A lone proline, set in an acidic loop between an arginine-bearing strand and a helix, marked the site on the target, a YigZ family protein from Actinomycetota. The starting design was an 81-residue minibinder.

Target sequence: MSRPDVSADPLDTVAAPVRVESEVKGSRFIGDLVPVVDLAAADAAIVAARREFSDARHHCTALVIGPDGARQRSNDDGEPSGTAGAPMLAVLRGARLTDVVVVVTRYFGGTLLGTGGLARAYGGAVTDAVAAATRLRRRTVRRVAVHTRHEDAGRLEHRLRIWAGARGQVEVAPGTYDAEGARFELALLPEASDALHTLLAEDGGAVHLDELGTALRRSPVDGA

Starting binder: ELSLSEKAQEFQKELGEALKDVLIENDIGKQGVGLSMDIDLKNKEIEITFYAKDPEEAKKKIEEIAEKFKEFMKIRVVELN

Backbone model:
């Protein structure tokens, strides 16, 4: 395999920050999984966690950034080598997540966990955070422009927006107008193509479709 | 054949195993002792930052393991004082 495979499954991100807590032999672990657009945002999230929990000795981190997850980082932050950041990063990779940072803050509880115990606790905190997160999947959308006459524009726009509001499968941009009529740009998931065709046929007006290409869009993943 | 991401993960695993008793004196007495890793798969680079009571021994072990993976990734080792 000598080139990127465009058929490879895209990586997901998460819709919103998630915080989980766990306790192992008196030690308290607070896991913060945060969506971030770049390394600067990830660093800011780490700083925020350190500030919020400034009395904790360890703020261990892992992150994956980029559409292909090419930038990755782990940090044990004073835990024994390989017991925190690496297990945390392994969970993010196994969950196929990108554009995320996770910070696990630990308060020592008086009982040493050993290296195996720490690895399980740090990895487990991230597993719990991922399980609690709402995933966003990047999907290819079809971009089209629908052209119609002025006399049909109001009816068509109303129907398009009702259709888009009922489902997360299509976005409709604000309409634009010229001497020929109205133009509505749509971005739709593949499964919405038949519904668009039906909607336009039922509208009965004269319409013209222009293909504008494709783009990537994040959408919720059911049950993720 | 393993992807670059999988090779980086393999390197990270081997490094952790090799260094488990070298880098960290203990977490009670020395805050910030440990290992951090910055992986850039696009540029095929890994940067390792470490703290150790015996930095020479730790660096030697890190470089020995890095040698096994140099054909896949450029590996830089940074010691924090």

All structures and binding effects were computed, and none was measured. The binder's first strand (residues 35 to 40) and flanking Leu41 paired with the target's backbone from Ala70 to Asp76, while its first helix faced target Ser74, Ala86 and Arg93. Edits always refer to the binder. Each variant was built on the best design so far, the parent sequence, and compared with it.

The first variant was Q12M+L41A. Helix residue Gln12 had hydrogen-bonded to target Ser74 and rested on Ala86, and loop residue Leu41 had held target Ala70. With these edits, predicted affinity fell sharply. Both new residues kept the contacts with the alanines, but methionine could not replace the amide's bond to Ser74. That loss was a plausible cause, though shortening Leu41 may also have mattered.

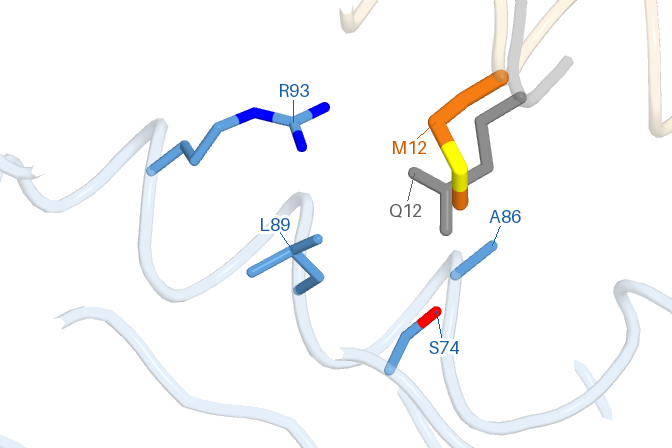
Q12M beside target Ser74, Ala86, Leu89 and Arg93, with the old side chain gray, the new one orange and target residues blue. Each close-up shows one of several predicted models, with close polar atoms joined by dashes; the text follows the consensus of the predictions, so the two can differ.

In G16Y+M37E, helix residue Gly16 had only grazed target Ser81, and strand residue Met37 had paired backbones with target Ser74. The affinity call was a large predicted decline from the parent sequence. Tyr16 reached target Gly82 and Thr115, and Glu37 added a bond to Ser74, but binder Gln12 and Gln9 lost their target contacts. A bulky ring or a poorly accommodated charge may have disturbed the helix.

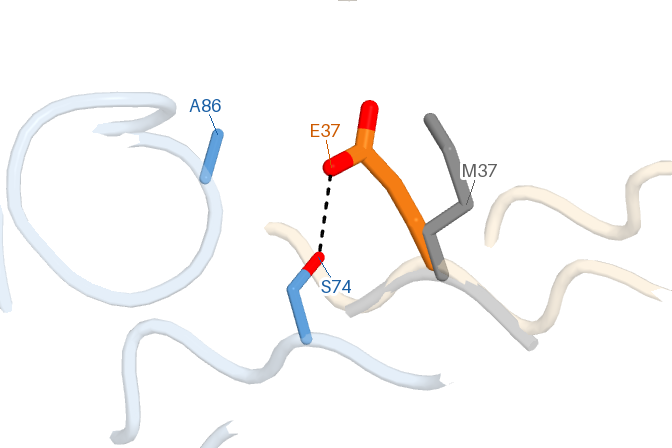
M37E with target Ser74 and Ala86.

I24L+D27Q changed two loop residues: Ile24, which brushed target Pro80, and Asp27, which had no lasting contact. The variant was expected to bind on par with the parent sequence, which was retained. Leu24 made no steady contact, while Gln27 lay against target Leu112 and Leu118 and bonded to the Leu113 backbone. These additions brought no evident net gain.

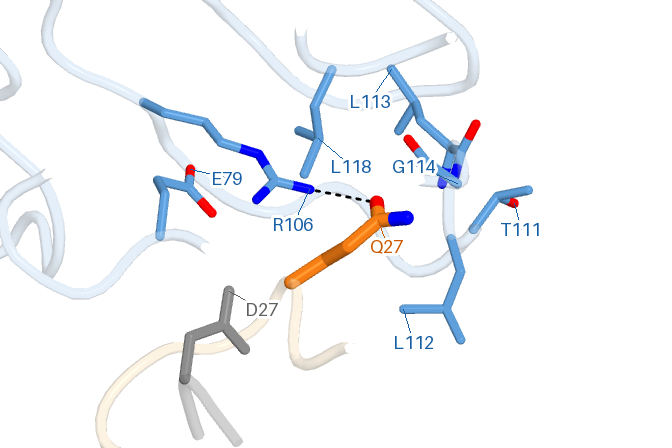
D27Q near target Leu112, Leu113 and Leu118, with the old binder laid onto the new pose.

Q9S+Q12F+I28V replaced helix residue Gln9, which lay against target Arg93, Gln12, the partner of target Ser74 and Ala86, and loop residue Ile28, which skimmed target Arg57. Modelled affinity dropped. Ser9 hydrogen-bonded to Arg93 and Val28 remained marginal. Phe12 met target Leu89 but gave up both of the glutamine's contacts, again suggesting that a hydrophobic side chain was a poor substitute there.

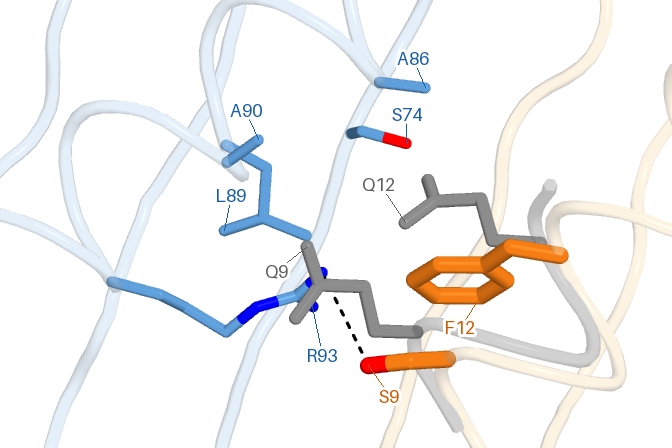
Q12F and Q9S with target Ser74, Ala86, Leu89, Ala90 and Arg93.

D38Y+L41G altered strand residue Asp38, salt-bridged to target Arg71 and Arg73, and Leu41, on target Ala70. The prediction was a steep decline from the parent sequence. The complex could not be placed reliably, so no new contacts could be read. Removing the charge between two arginines and loosening the strand's end with glycine were both possible causes.

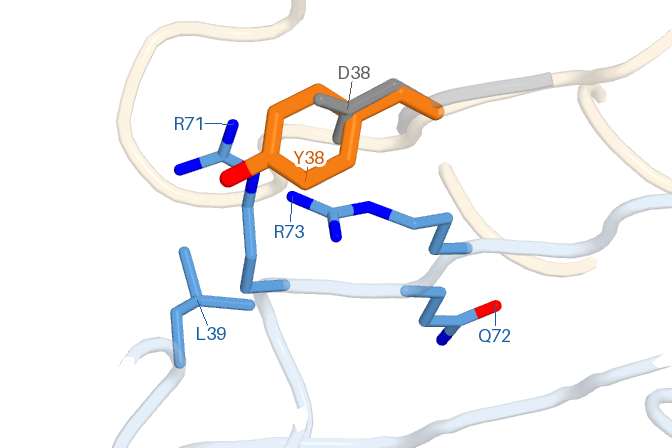
D38Y near target Arg71, Gln72 and Arg73, with the variant laid onto the earlier design's pose.

In S5E+L35A, helix residue Ser5 had sat at the fringe of target Gln72 and Arg93, while Leu35 had paired with the target's Asp76 backbone and touched Ser81. Binding was expected to match the parent sequence, which stayed in place. Glu5 gained a hydrogen bond to Gln72 and a salt bridge to Arg93, whereas Ala35 kept only faint contacts. A gain and a loss may have cancelled.

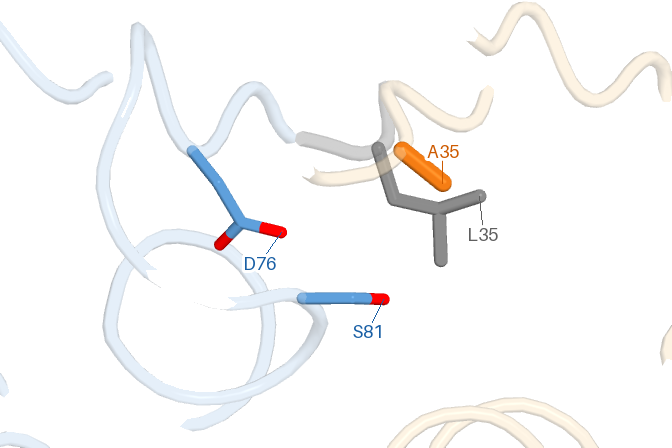
L35A with target Asp76 and Ser81.

A8V+D40N changed helix residue Ala8, just within reach of target Arg93, and strand residue Asp40, which leaned on target Arg71. Predicted affinity stayed where it was, and the edits were not kept. Both replacements reproduced the old contacts, although binder Gln9 left Arg93. The charge at position 40 appeared dispensable when the size was preserved.

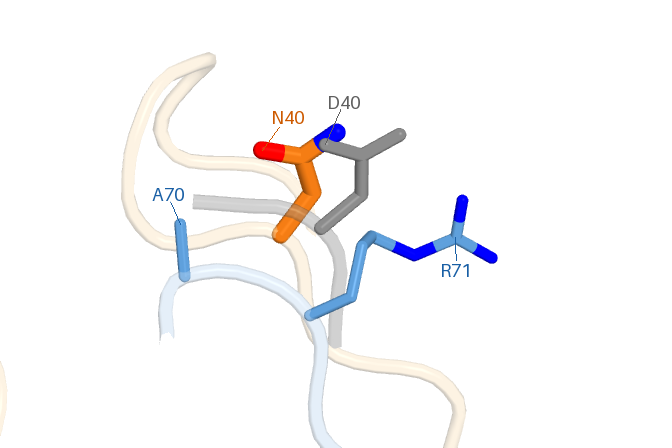
D40N with target Ala70 and Arg71.

E1M+G16D replaced terminal Glu1, which had no steady target contact, and Gly16, at the edge of target Ser81. The computed result was an improvement, and this variant became the parent sequence. Met1 stayed clear of the target, while Asp16 hydrogen-bonded to Ser81 and to the target's Gly82 backbone. Asp16 was therefore the likelier contributor, since a short carboxylate suits a serine hydroxyl and an exposed backbone amide.

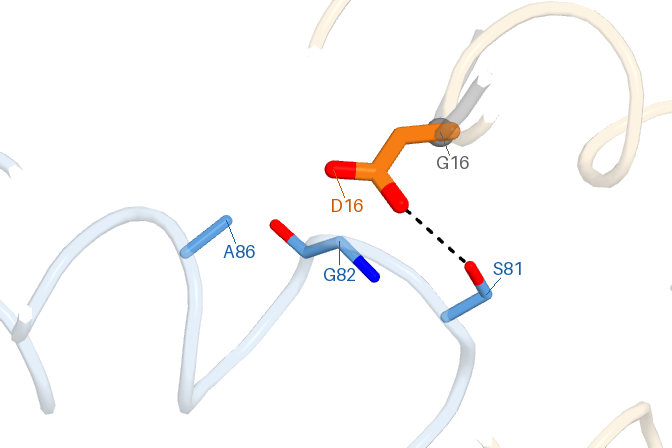
G16D with target Ser81, Gly82 and Ala86.

Q12Y+L23F+D40M edited Gln12, still on target Ser74 and Ala86, loop residue Leu23, now on target Pro80, and Asp40, on target Arg71. The variant was predicted to bind much more weakly than the parent sequence. The pose shifted: Tyr12 met target Arg93, Phe23 met target Ser81 and Met40 stayed on Arg71. Gln12's contacts vanished and binder Asp16 lost its bond to Ser81, suggesting that the larger side chains did not fit the original arrangement.

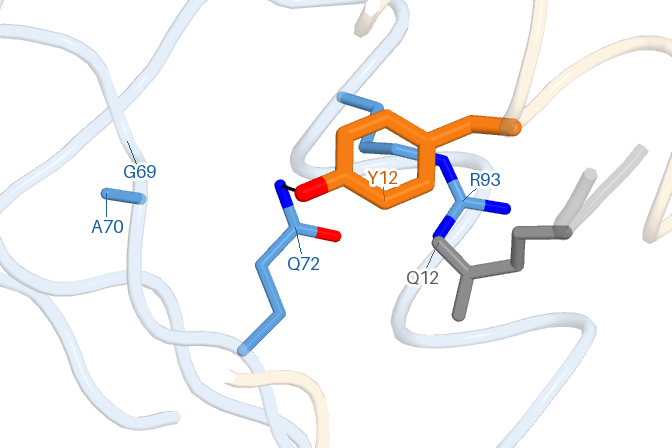
Q12Y with target Gly69, Ala70, Gln72 and Arg93, the old binder laid onto the new pose.

L35F+D40E changed both ends of the strand, where Leu35 paired with target Asp76 and Asp40 touched target Arg71. Modelled affinity fell a long way. Phe35 kept the backbone bond, Glu40 formed a salt bridge with Arg71, and binder Lys42 gained contact with target Ala70. The contacts did not explain the decline.

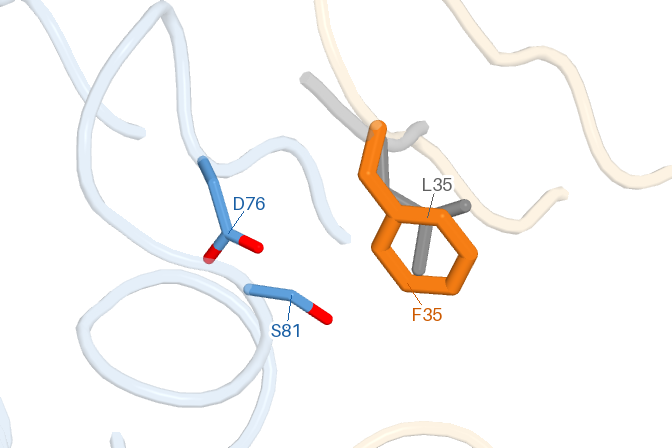
L35F with target Asp76 and Ser81.

D38N+K42Y replaced Asp38, which bridged target Arg71 and Arg73, and loop residue Lys42, which hardly reached target Ala70. The predicted effect was a decline from the parent sequence. Tyr42 gained contacts with target Asp68 and Ala70, but Asn38 engaged only Arg73, with no salt bridge. Because asparagine nearly matches aspartate in shape, the missing charge was the probable cost.

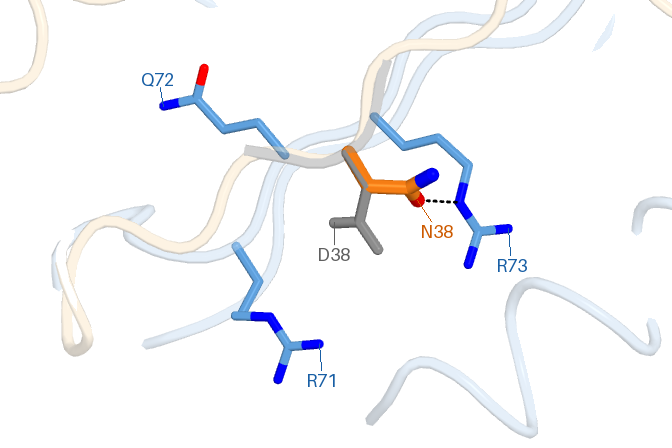
D38N with target Arg71, Gln72 and Arg73.

In I39S+D40E, strand residue Ile39 had held target Gln72 through both backbone and side chain, next to Asp40 on target Arg71. Far weaker binding than the parent sequence was expected. Ser39 kept the backbone bond but lost the packing, while Glu40 and binder Lys42 formed salt bridges to Arg71 and target Asp68, respectively. Losing a hydrophobic, strand-favoring residue may have been costly, though D40E, now shared by two steep declines, was also suspect.

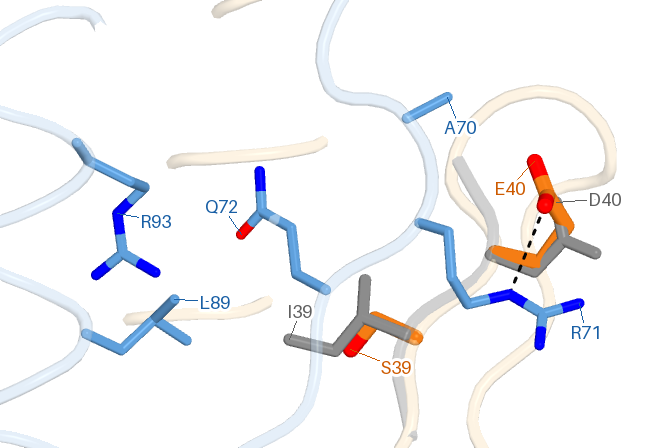
I39S and D40E with target Ala70, Arg71, Gln72, Leu89 and Arg93.

S5E+G34N+S36M changed Ser5, which grazed target Gln72, loop residue Gly34, which had no steady contact, and strand residue Ser36, which bonded to the target's Ser74 backbone and touched Asn75. Predicted affinity rose sharply, and the variant became the parent sequence. Asn34 hydrogen-bonded to the backbone of target Asp77, Gly78 and Glu79, Met36 lay along target Arg73 and Asn75, and Glu5 engaged Gln72 and target Arg93. All three could have helped, with the neutral amide seeming well suited to the backbone of an acidic loop.

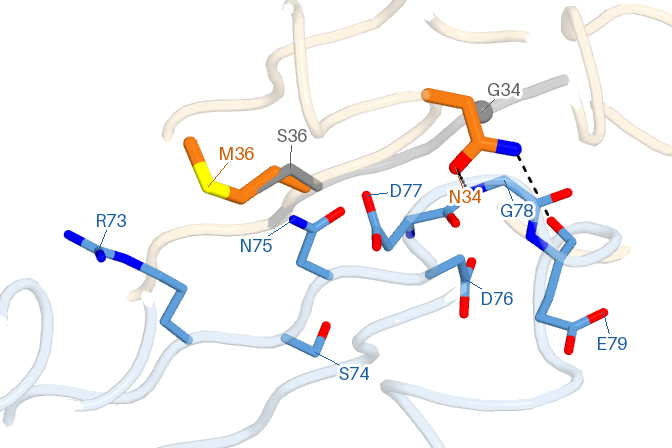
G34N and S36M along target Arg73 to Glu79.

E25L+I28E+N34G edited three loop residues: Glu25 on target Pro80, Ile28 on target Asp77 and Gly78, and Asn34 with its bonds to the same loop. The affinity call was a predicted decline. None of the replacements held a steady contact, and binder Asn26 lost its packing on target Arg57. The missing Asn34 bonds probably mattered, but the acidic loop may also have repelled Glu28.

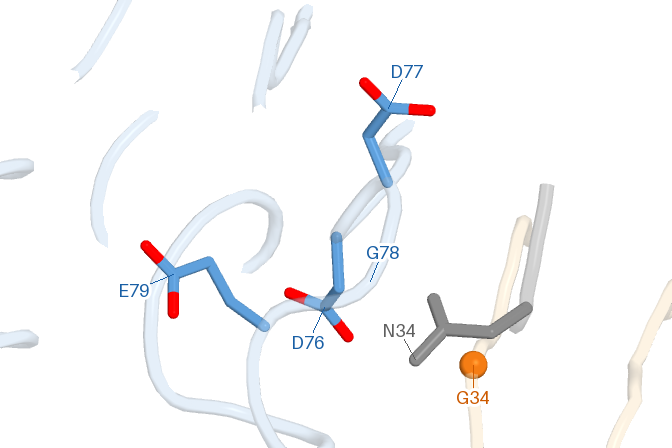
N34G with target Asp76, Asp77, Gly78 and Glu79.

Q9N+N34A replaced Gln9, by then only skimming target Arg93, and Asn34, bonded to target Asp77 through Glu79. The variant was expected to bind more weakly than the parent sequence. Asn9 gained a hydrogen bond to Arg93, while Ala34 touched target Gly78 but made none of the amide's bonds. This second decline supported a role for Asn34, although neither variant isolated it.

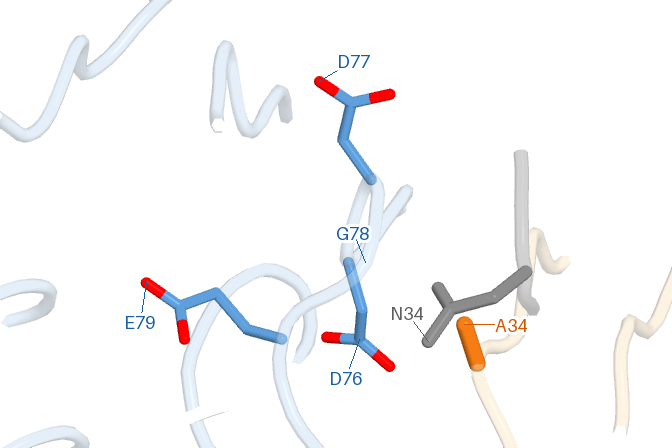
N34A with target Asp76, Asp77, Gly78 and Glu79.

V33P+D38E changed loop residue Val33, loosely near target Asn75 and Asp77, and Asp38, between target Arg71 and Arg73. Computed affinity fell. Glu38 bridged only Arg73, Pro33 brushed target Glu79, and binder Asn26 lost contacts with target Arg57 and His58. The longer acid seemed less able to serve both arginines, and proline may have distorted the binder's loop.

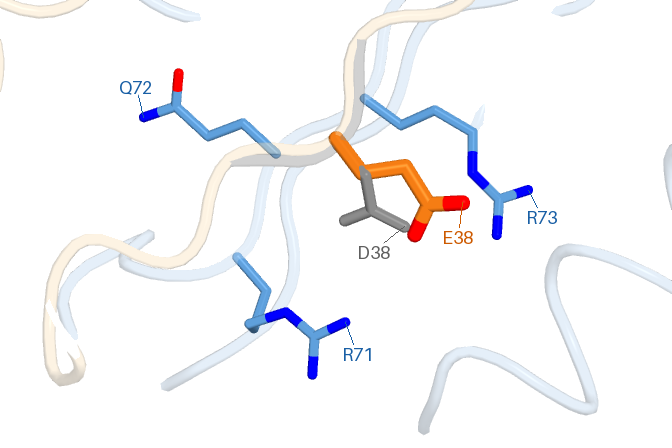
D38E with target Arg71, Gln72 and Arg73.

In L19Y+M37Q, helix residue Leu19 had lightly touched target Ser81, and Met37 had paired with target Ser74. The prediction was a large decline from the parent sequence. Tyr19 settled on Ser81 and Gln37 kept the backbone bond, but binder Asp16 lost contacts with Ser81 and binder Gln12 left target Ala86. As with G16Y+M37E, either a polar residue at 37 or a ring on the helix may have unseated that helix.

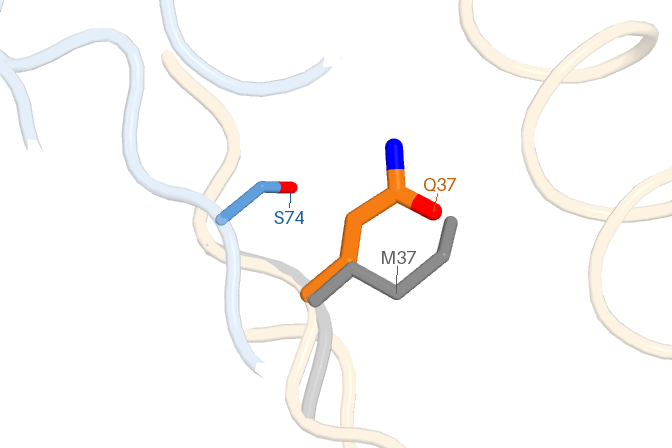
M37Q with target Ser74.

The best design overall was the S5E+G34N+S36M variant, which also carried E1M+G16D and was predicted to bind far better than the start, with a confidently modelled interface.

Final binder: MLSLEEKAQEFQKELDEALKDVLIENDIGKQGVNLMMDIDLKNKEIEITFYAKDPEEAKKKIEEIAEKFKEFMKIRVVELN

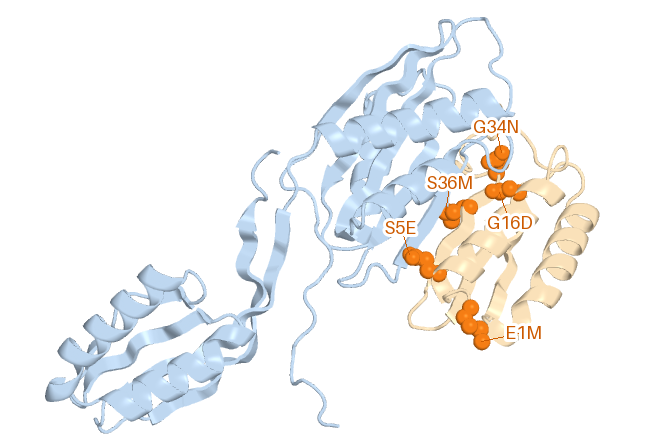
The whole final complex, with the target pale blue, the binder pale orange and side chains that differ from the start as orange spheres.

The predictions favored a binder that paired its backbone with target Ala70, Gln72, Ser74 and Asp76, through positions 41, 39, 37 and 35. Along that strand, they favored a short acid at 38 between target Arg71 and Arg73, hydrophobic residues at 37, 39 and 41, and aspartate or asparagine at 40. Off the strand, they favored well-placed polar groups: Gln12 for target Ser74, Asp16 for target Ser81 and Gly82, and Asn34 for the backbone of target Asp77 to Glu79. Glu5 by target Arg93 and Met36 over target Arg73 and Asn75 came with the largest predicted gain.

Edits always came in groups, so each preference remained an inference. The predictions argued against aromatic rings at 12, 16, 19, 23 and 35, polar residues at 37 and 39, longer side chains at 40, and any of the tested replacements for Gln12, Asn34 or Asp38. New peripheral contacts did not appear to make up for disturbing these positions.